# A nanobody against a DUF488 domain-containing protein

Target, a DUF488 domain-containing protein from Alphaproteobacteria: MLFTIGYEAATLSALIAELRAAGVEVVVDVRAVAASRRAGFSKTILGTSLEAEGIAYEHLRSLGTPKAGREAARKGRVGEMEEIFGAHMETLEAQHGLARAISIARGRRAALLCFEACAAGCHRRIVADMICEEIGTAVEHLRPVADAGPKVREKTREKAREKAREE

Starting nanobody, numbered sequentially like the target: DVQLQESGGGLVQAGGSLRLSCAASGSINDFYKVGWWRQAPGKEREFVARIFLRGLTKLADSVKGRFTISIDSAENTLALQMNRLKPEDTAVYYCFAKNSGDYWGQGTQVTVSS

Backbone model:
């Protein structure tokens, strides 16, 4: 089983809880840019935090989408992102990164990490499919729970919205 | 709404050739993965050929050197050129396309007589 995970809607603790529940042994970070304003998700801090929980970390920058592709994805232009990422994946640098990711996933339960909460429209889904094809494993896209109870959080948001409308 | 329609199947003598075509109702270039799978009677569906991201191709070992997969963007079709056909290539051939969902055609029969 190969996993993917995004941190857009999650705290670091929620992400780690989901990875542990899935039995993930190694996180493969496929971000082109591993700097983040989200607490705990910059490369060095994320790696240290995962290692403290017994989860290995490796950043494969060459599997990240080029800037133009990331801009297309932010605008919802998935086809344009895929075209740009496809050209990138033909490069030797990206092929070496993919070979490394395949090697990691053959030996350990791996999760590909990037920002987007939803794998649809994110390059990590495509990278996961490429790896899965080579090693013959299934793919599961993890969705971390942002806190201990999303239902509680959802009800609190709903109450706040309801009160705002009454005013 | 994605629909895939295969064509070009039929009966052919061993050593002959066929060209399969798959038409998509939307743009074929909206899929990051397209390809062909086949299923012989009493067997599991098996991989034949695919293209990732309109350029990264792979063929099953059993068809390498005999089959060629291609996309014709102008015609909005996925093609499979099958040369030097063998009786063991007899199967229903399915077009496959993938983006956020998985889409399959209904299949086209290829029968190779000895």
């Amino acid at each position: 089983m190969l996993f993917t995970i995004g941190y857009e809607a999650a705290t670091l603790s929620a992400l780690i809880a989901e990875l542990r529940a899935a039995g993930v042994e190694v996180v493969v970070d496929v971000r082109a840019v591993a700097a983040s304003r989200r607490a705990g998700f910059s490369k060095t801090i994320l790696g240290t935090s995962l290692e403290a929980e017994g989860i290995a970390y490796e950043h494969l920058r060459s599997l990240g989408t080029p800037k133009a592709g990331r801009e297309a994805a932010r605008k919802g232009r998935v086809g344009e992102m895929e075209e740009i990422f496809g050209a990138h994946m033909e490069t030797l640098e990206a092929q070496h990164g993919l070979a490394r990711a395949i090697s990691i996933a053959r030996g350990r339960r791996a999760a590909l990490l990037c920002f987007e909460a939803c794998a649809a429209g994110c390059h990590r889904r495509i990278v996961a499919d490429m790896i899965c094809e080579e090693i013959g494993t299934a793919v599961e896209h993890l969705r971390p729970v942002a806190d201990a109870g999303p239902k509680v959080r959802e009800k609190t948001r709903e109450k706040a919205r309801e009160k705002a409308r009454e005013e | 709404d994605v629909q895939l329609q295969e064509s070009g199947g039929g009966l052919v003598q061993a050593g002959g050739s066929l060209r399969l075509s798959c038409a998509a109702s939307g743009s074929i270039n909206d899929f990051y993965k397209v390809g062909w799978w086949r299923q012989a009677p009493g067997k599991e569906r098996e991989f034949v050929a695919r293209i990732f991201l309109r350029g990264l191709t792979k063929l099953a070992d059993s068809v390498k050197g005999r089959f060629t997969i291609s996309i014709d963007s102008a015609e909005n079709t996925l093609a499979l050129q099958m040369n030097r056909l063998k009786p063991e290539d007899t199967a229903v051939y399915y077009c496959f396309a993938k983006n956020s969902g998985d889409y399959w055609g209904q299949g086209t029969q290829v029968t190779v007589s000895s």

All structures and binding outcomes here were estimated by computation, and none has been measured.

## Polar contacts in CDR1 and CDR2

The first design combined Y32N and K58R on the binder. Tyr32 in CDR1 had packed against target Ile126 and Asp129 and hydrogen-bonded to the latter, while Lys58 in CDR2 formed a salt bridge with target Glu134. Predicted engagement fell sharply relative to the baseline, the best design so far. No reliable pose emerged. Arginine preserved the charge, making the lost ring the likelier cause, though this pair could not establish that.

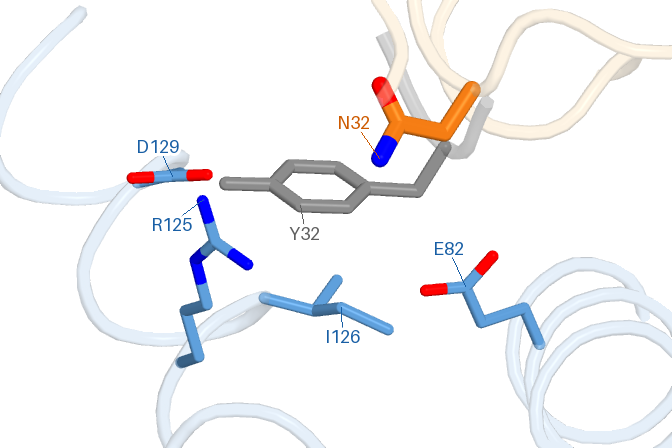
Y32N near target Ile126 and Asp129, with the old side chain gray, the new one orange and target residues blue. The close-ups each come from a single predicted structure, whose polar contacts are dashed; the text goes by what most predictions agree on, which may be fewer bonds.

Next came K33R and R50H. Binder Lys33 had formed salt bridges with target Asp129 and Glu133, and Arg50 had packed and paired with Glu133. Predicted binding was far down, and the complex could not be modelled confidently. Histidine is short and mostly neutral, and arginine is bulkier than lysine, so either could have disturbed the charge network.

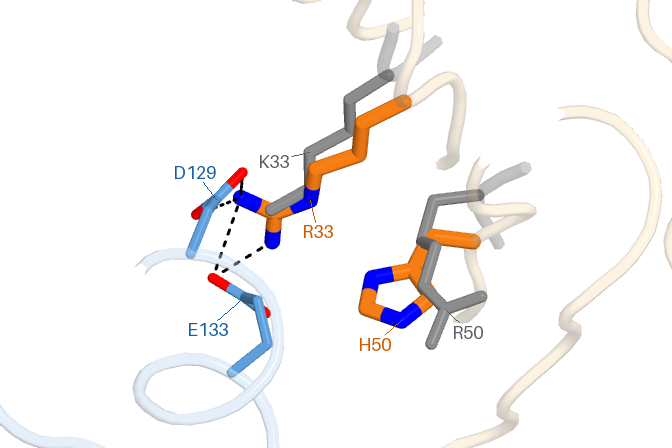
K33R and R50H with target Asp129 and Glu133.

## The CDR2 loop

F52L replaced a binder ring that lay against target Asp129 and Met130. This design underperformed the baseline in the prediction. Leu52 kept only the Met130 contact, suggesting that a flat ring covered this helical surface better than a branched chain.

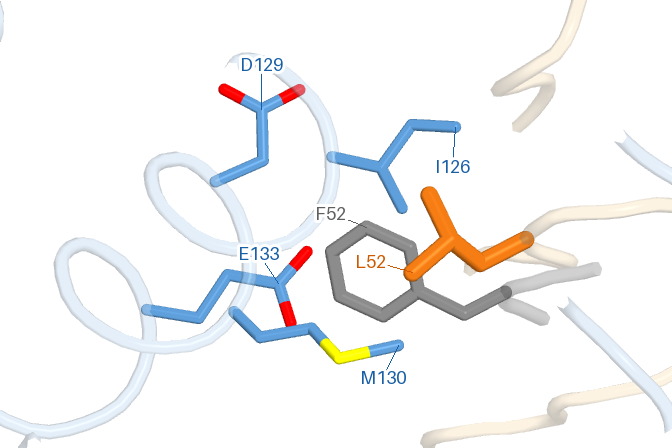
F52L with target Asp129, Met130 and Glu133.

L53I was paired with R54V. Binder Leu53 had nestled against target Glu82, Phe85, Gly86 and Ile126, whereas Arg54 only grazed Gly79, Glu82 and Glu83. Next to the baseline, the variant was predicted to bind far worse, and its placement was uncertain. Both new residues branch close to the backbone, which may have strained the loop, and a positive charge near two glutamates was gone.

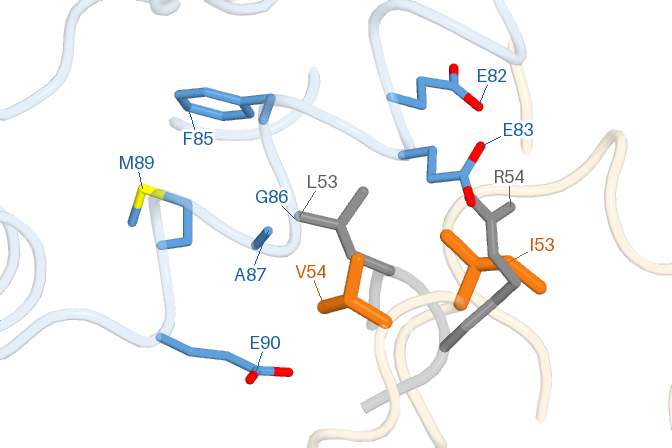
L53I and R54V overlaid on the baseline pose, near target Glu82, Glu83, Phe85 and Gly86.

F52I and L56I altered the binder ring on target Asp129 and Met130 and the leucine resting on target Met89 and Glu90. The predicted result was a large setback. Ile52 retained only Met130, Ile56 merely brushed its neighbors, and binder Lys98 lost its salt bridge to Asp129. Hydrophobicity without the matching shape was apparently insufficient.

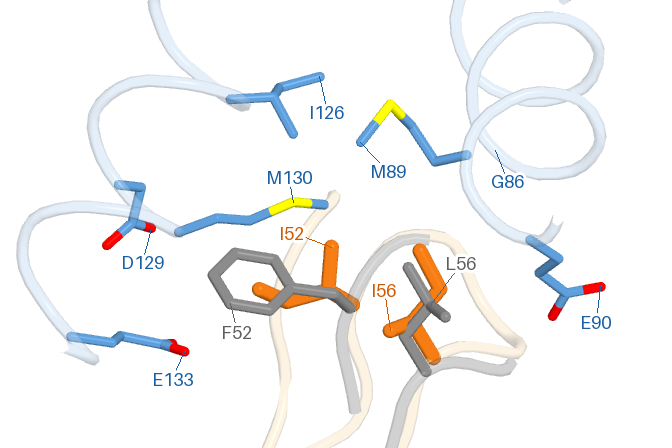
L56I and F52I with target Met89, Glu90, Asp129 and Met130.

F52P and L53Y changed the adjacent binder residues covering target Met130 and Phe85, respectively. Modelled engagement was greatly reduced, with no dependable pose. Proline may have distorted the loop, or tyrosine may have been too large for the leucine's site.

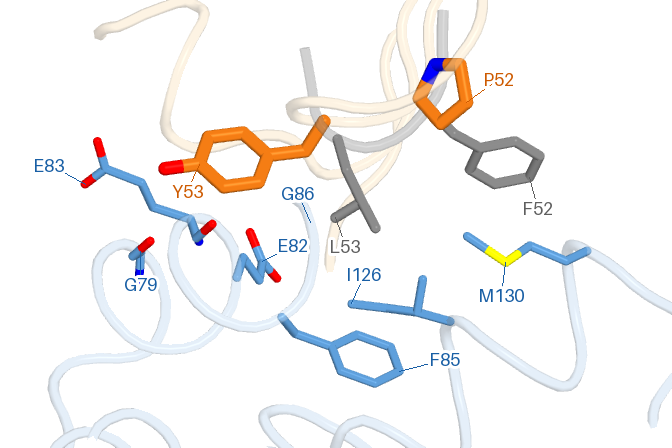
L53Y and F52P overlaid on the baseline pose, near target Phe85, Gly86, Ile126 and Met130.

F52Y added a hydroxyl to the binder ring on target Asp129 and Met130, while R54K changed the residue skirting target Glu82 and Glu83. Predicted binding was flat, and the baseline stayed. Tyr52 packed on Asp129, Met130 and Glu133 and hydrogen-bonded to Asp129's side chain and backbone, while Lys54 grazed Glu83. Binder Tyr32 lost its own bond to Asp129, so gain and loss may have cancelled.

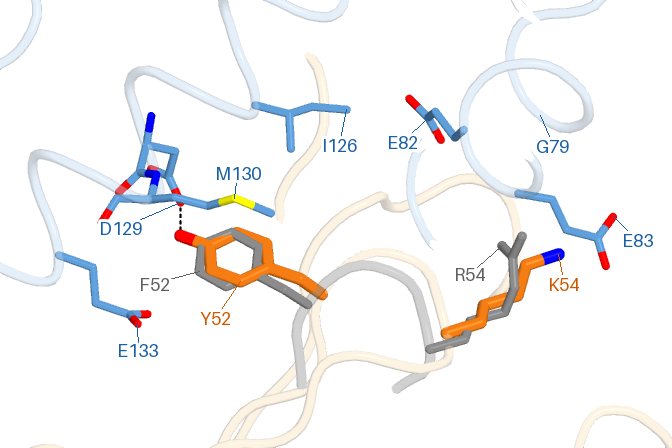
F52Y and R54K with target Glu83, Asp129, Met130 and Glu133.

F52Y then appeared with L53S, which shortened the binder leucine touching target Glu82, Phe85, Gly86 and Ile126. This design fell far short of the baseline in the prediction. Tyr52 made the same contacts as before, but Ser53 reached only Gly86, and binder Tyr32 and Lys98 lost their polar links to Asp129. Since the preceding design had tolerated Tyr52, lost leucine packing was the likely cause.

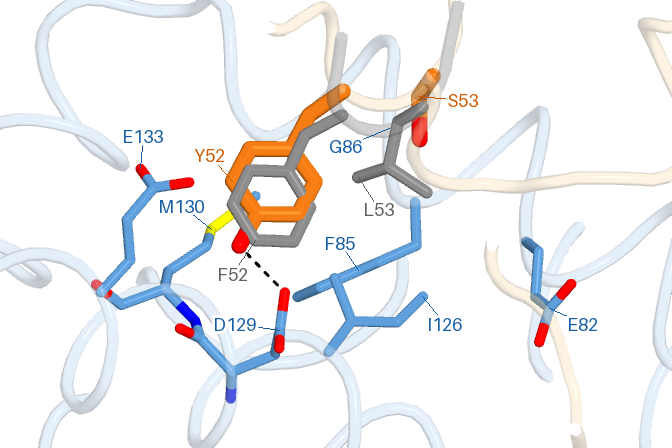
L53S and F52Y with target Phe85, Gly86, Ile126 and Asp129.

## Aromatic and charged positions across the loops

Y32E and N99E replaced the binder tyrosine on target Ile126 and Asp129 and a CDR3 asparagine with a backbone hydrogen bond to target Arg125. The variant was expected to bind much worse, and no convincing complex was found. Glu32 plausibly both lost the ring's packing and repelled Asp129, while the effect of Glu99 could not be separated.

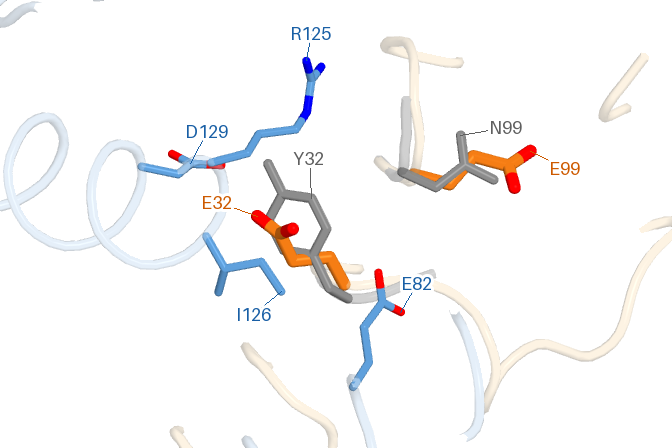
Y32E and N99E overlaid on the baseline pose, near target Arg125, Ile126 and Asp129.

Y32N alone removed the binder ring from target Ile126 and Asp129. It was a large predicted setback, again without a trustworthy pose. This mutation was therefore enough to account for the first design's result. Asparagine can hydrogen-bond, but probably lacked tyrosine's reach and packing surface.

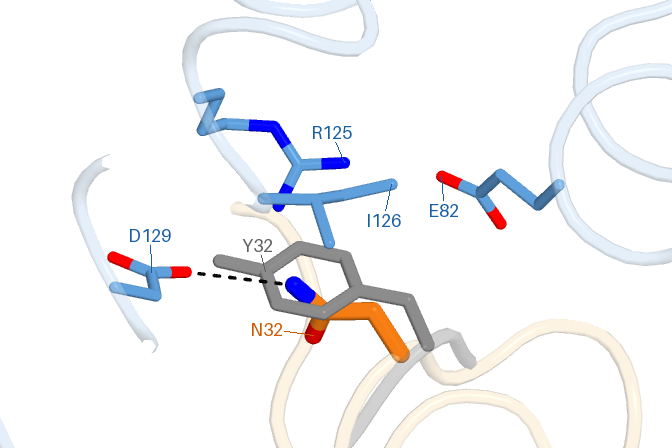
Y32N with target Glu82, Arg125, Ile126 and Asp129.

R54T replaced the binder arginine that lightly touched target Gly79, Glu82 and Glu83. Computed engagement dropped steeply, and the binder had no well-defined placement. Such faint contacts did not explain the loss. Lysine had been tolerated here alongside F52Y, so a long, positive side chain may have mattered near these acids.

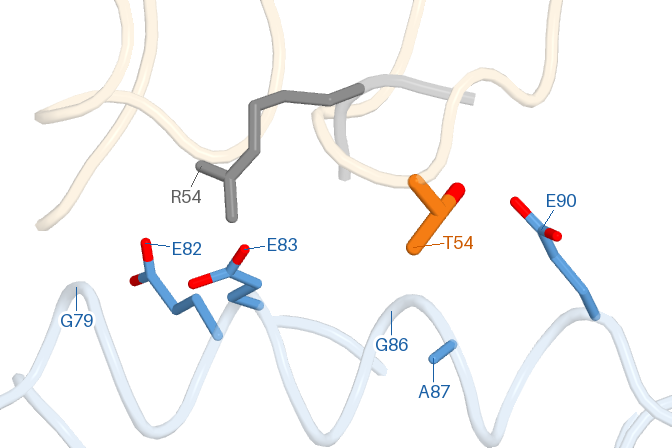
R54T overlaid on the baseline pose, near target Gly79, Glu82 and Glu83.

F52N put a small amide where the binder ring had covered target Asp129 and Met130. Predicted binding was far below the baseline, and the pose was unresolved. Asparagine presumably offered too little nonpolar surface to the methionine.

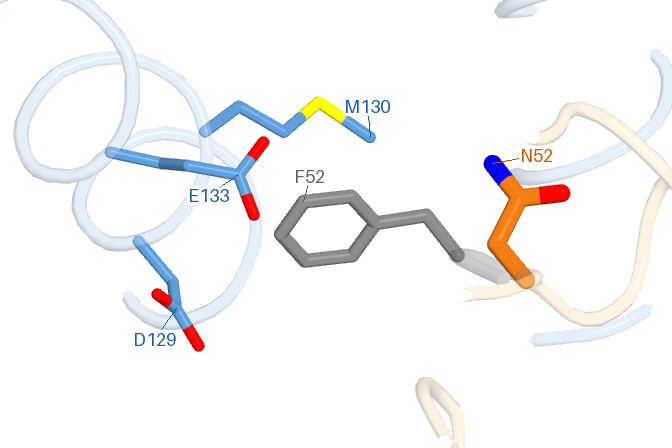
F52N overlaid on the baseline pose, near target Asp129, Met130 and Glu133.

R50P and G101K changed the binder arginine paired with target Glu133 and a CDR3 glycine just touching target Arg125. The design badly underperformed in the prediction, yielding no reliable complex. Proline could not form the salt bridge and may have disrupted the strand, while lysine may have repelled Arg125.

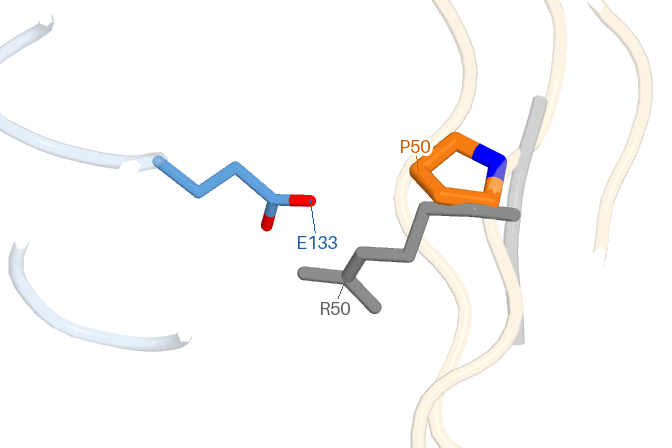
R50P overlaid on the baseline pose, near target Glu133.

## CDR3 and the target's charged surface

S100E replaced a CDR3 serine that had a backbone hydrogen bond to target Arg125. The variant was predicted to bind better and became the new baseline. Glu100 packed against target Ala120 in a loop, and the Arg125 bond was no longer seen. Added reach or attraction to the nearby arginine may have helped, although this model showed no salt bridge between them.

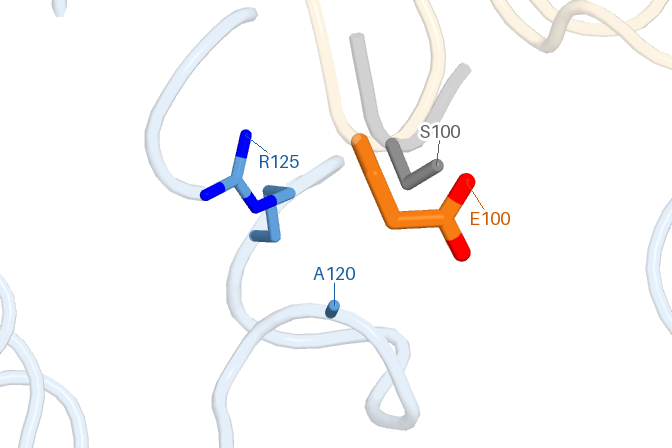
S100E with target Ala120 and Arg125.

On that background came N29R and R50H. Binder Asn29 had no consistent target contact, while Arg50 paired with target Glu133. The pair was a major predicted setback. Arg29 gained a salt bridge to target Glu83, but His50 only packed on Glu133. The lost charge pair probably outweighed the new one, consistent with both earlier designs lacking Arg50, though none changed it alone.

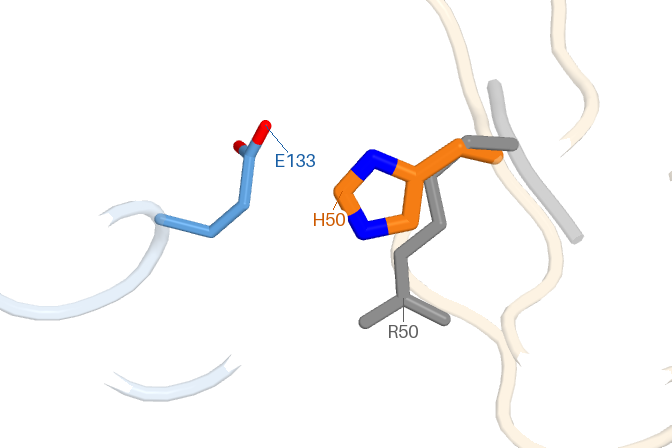
R50H with target Glu133.

F52Y was then tested alone, at a binder ring now touching target Asp129, Met130 and Glu133. Predicted engagement was comparable to the baseline, so Phe52 stayed. Tyr52 kept that packing and added hydrogen bonds to both acids, and binder Glu100 formed a salt bridge with target Arg125. Binder Tyr32 again lost its bond to Asp129, suggesting that the two tyrosines competed for it.

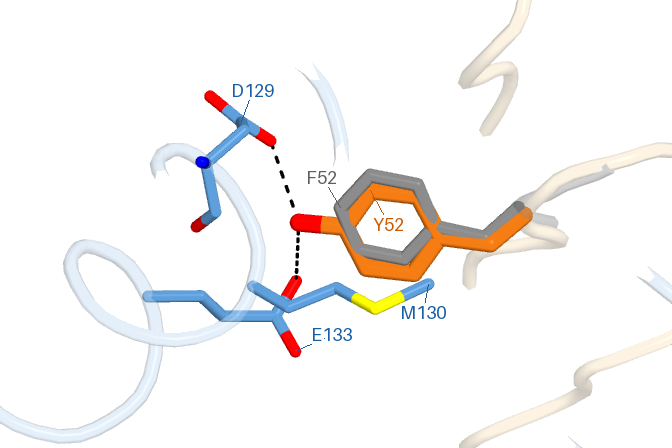
F52Y with target Asp129, Met130 and Glu133.

G55R and K98R changed a CDR2 glycine that grazed target Glu90 and a CDR3 lysine that, in this baseline, only packed on target Asp129. Predicted binding went up, and both mutations were carried forward. Arg55 formed salt bridges with target Glu83 and Glu90 and lay across Gly86, Ala87 and Glu90, while Arg98 made a salt bridge with Asp129. Both suited the acidic surface, but their contributions were not separated.

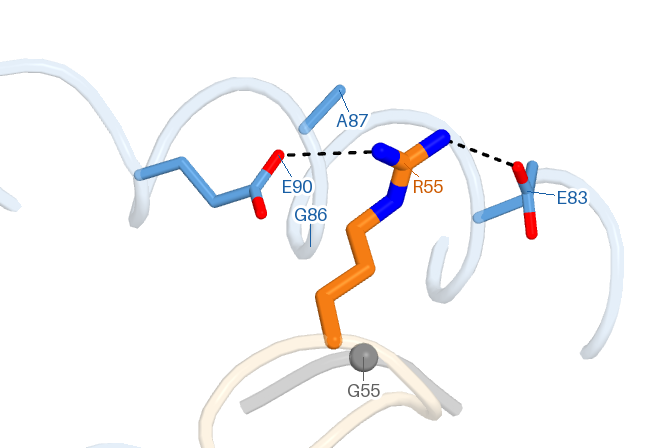
G55R with target Glu83, Gly86, Ala87 and Glu90.

F52K put a positive charge in place of the binder ring on target Asp129, Met130 and Glu133. The design trailed the baseline by a wide predicted margin. Lys52 formed salt bridges with both acids but lost the packing, including on Met130. Binder Tyr32 also lost its bond to Asp129, and Leu56 its contact with target Met89. Charge pairing apparently could not replace the ring.

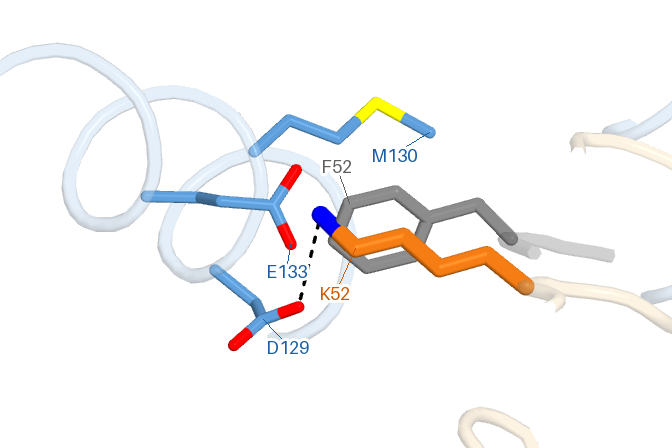
F52K with target Asp129, Met130 and Glu133.

## What the target wants from a binder

The best design carried G55R, K98R and S100E. It had a confidently modelled interface and was predicted to bind far better than the starting nanobody.

Final sequence: DVQLQESGGGLVQAGGSLRLSCAASGSINDFYKVGWWRQAPGKEREFVARIFLRRLTKLADSVKGRFTISIDSAENTLALQMNRLKPEDTAVYYCFARNEGDYWGQGTQVTVSS

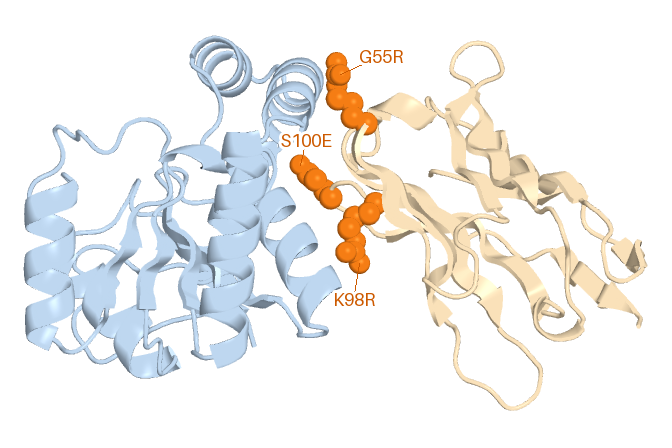
The final complex, with the target pale blue, the binder pale orange and side chains that differ from the start as orange spheres.

The predictions favored a binder with close aromatic and leucine packing: Tyr32 on target Ile126 and Asp129, phenylalanine or tyrosine at position 52 over target Met130, Leu53 against target Phe85 and Gly86, and Leu56 on target Met89. The evidence for the leucines came only from paired mutations.

Around this core, they favored long, positive side chains facing the target's acidic helices. In the final model, binder Lys33, Arg50 and Arg98 shared target Asp129 and Glu133, Lys58 met Glu134, Arg54 met Glu83, and Arg55 bridged Glu83 and Glu90. Near target Ala120 and Arg125, the preference was for glutamate at binder position 100, beside Asn99 and its backbone hydrogen bond.

The predictions argued against removing either aromatic ring, shrinking or branching the leucines near the backbone, and giving up the positive charge at binder positions 50 and 54. Extra salt bridges or hydrogen bonds brought no predicted gain when they came at the cost of established contacts.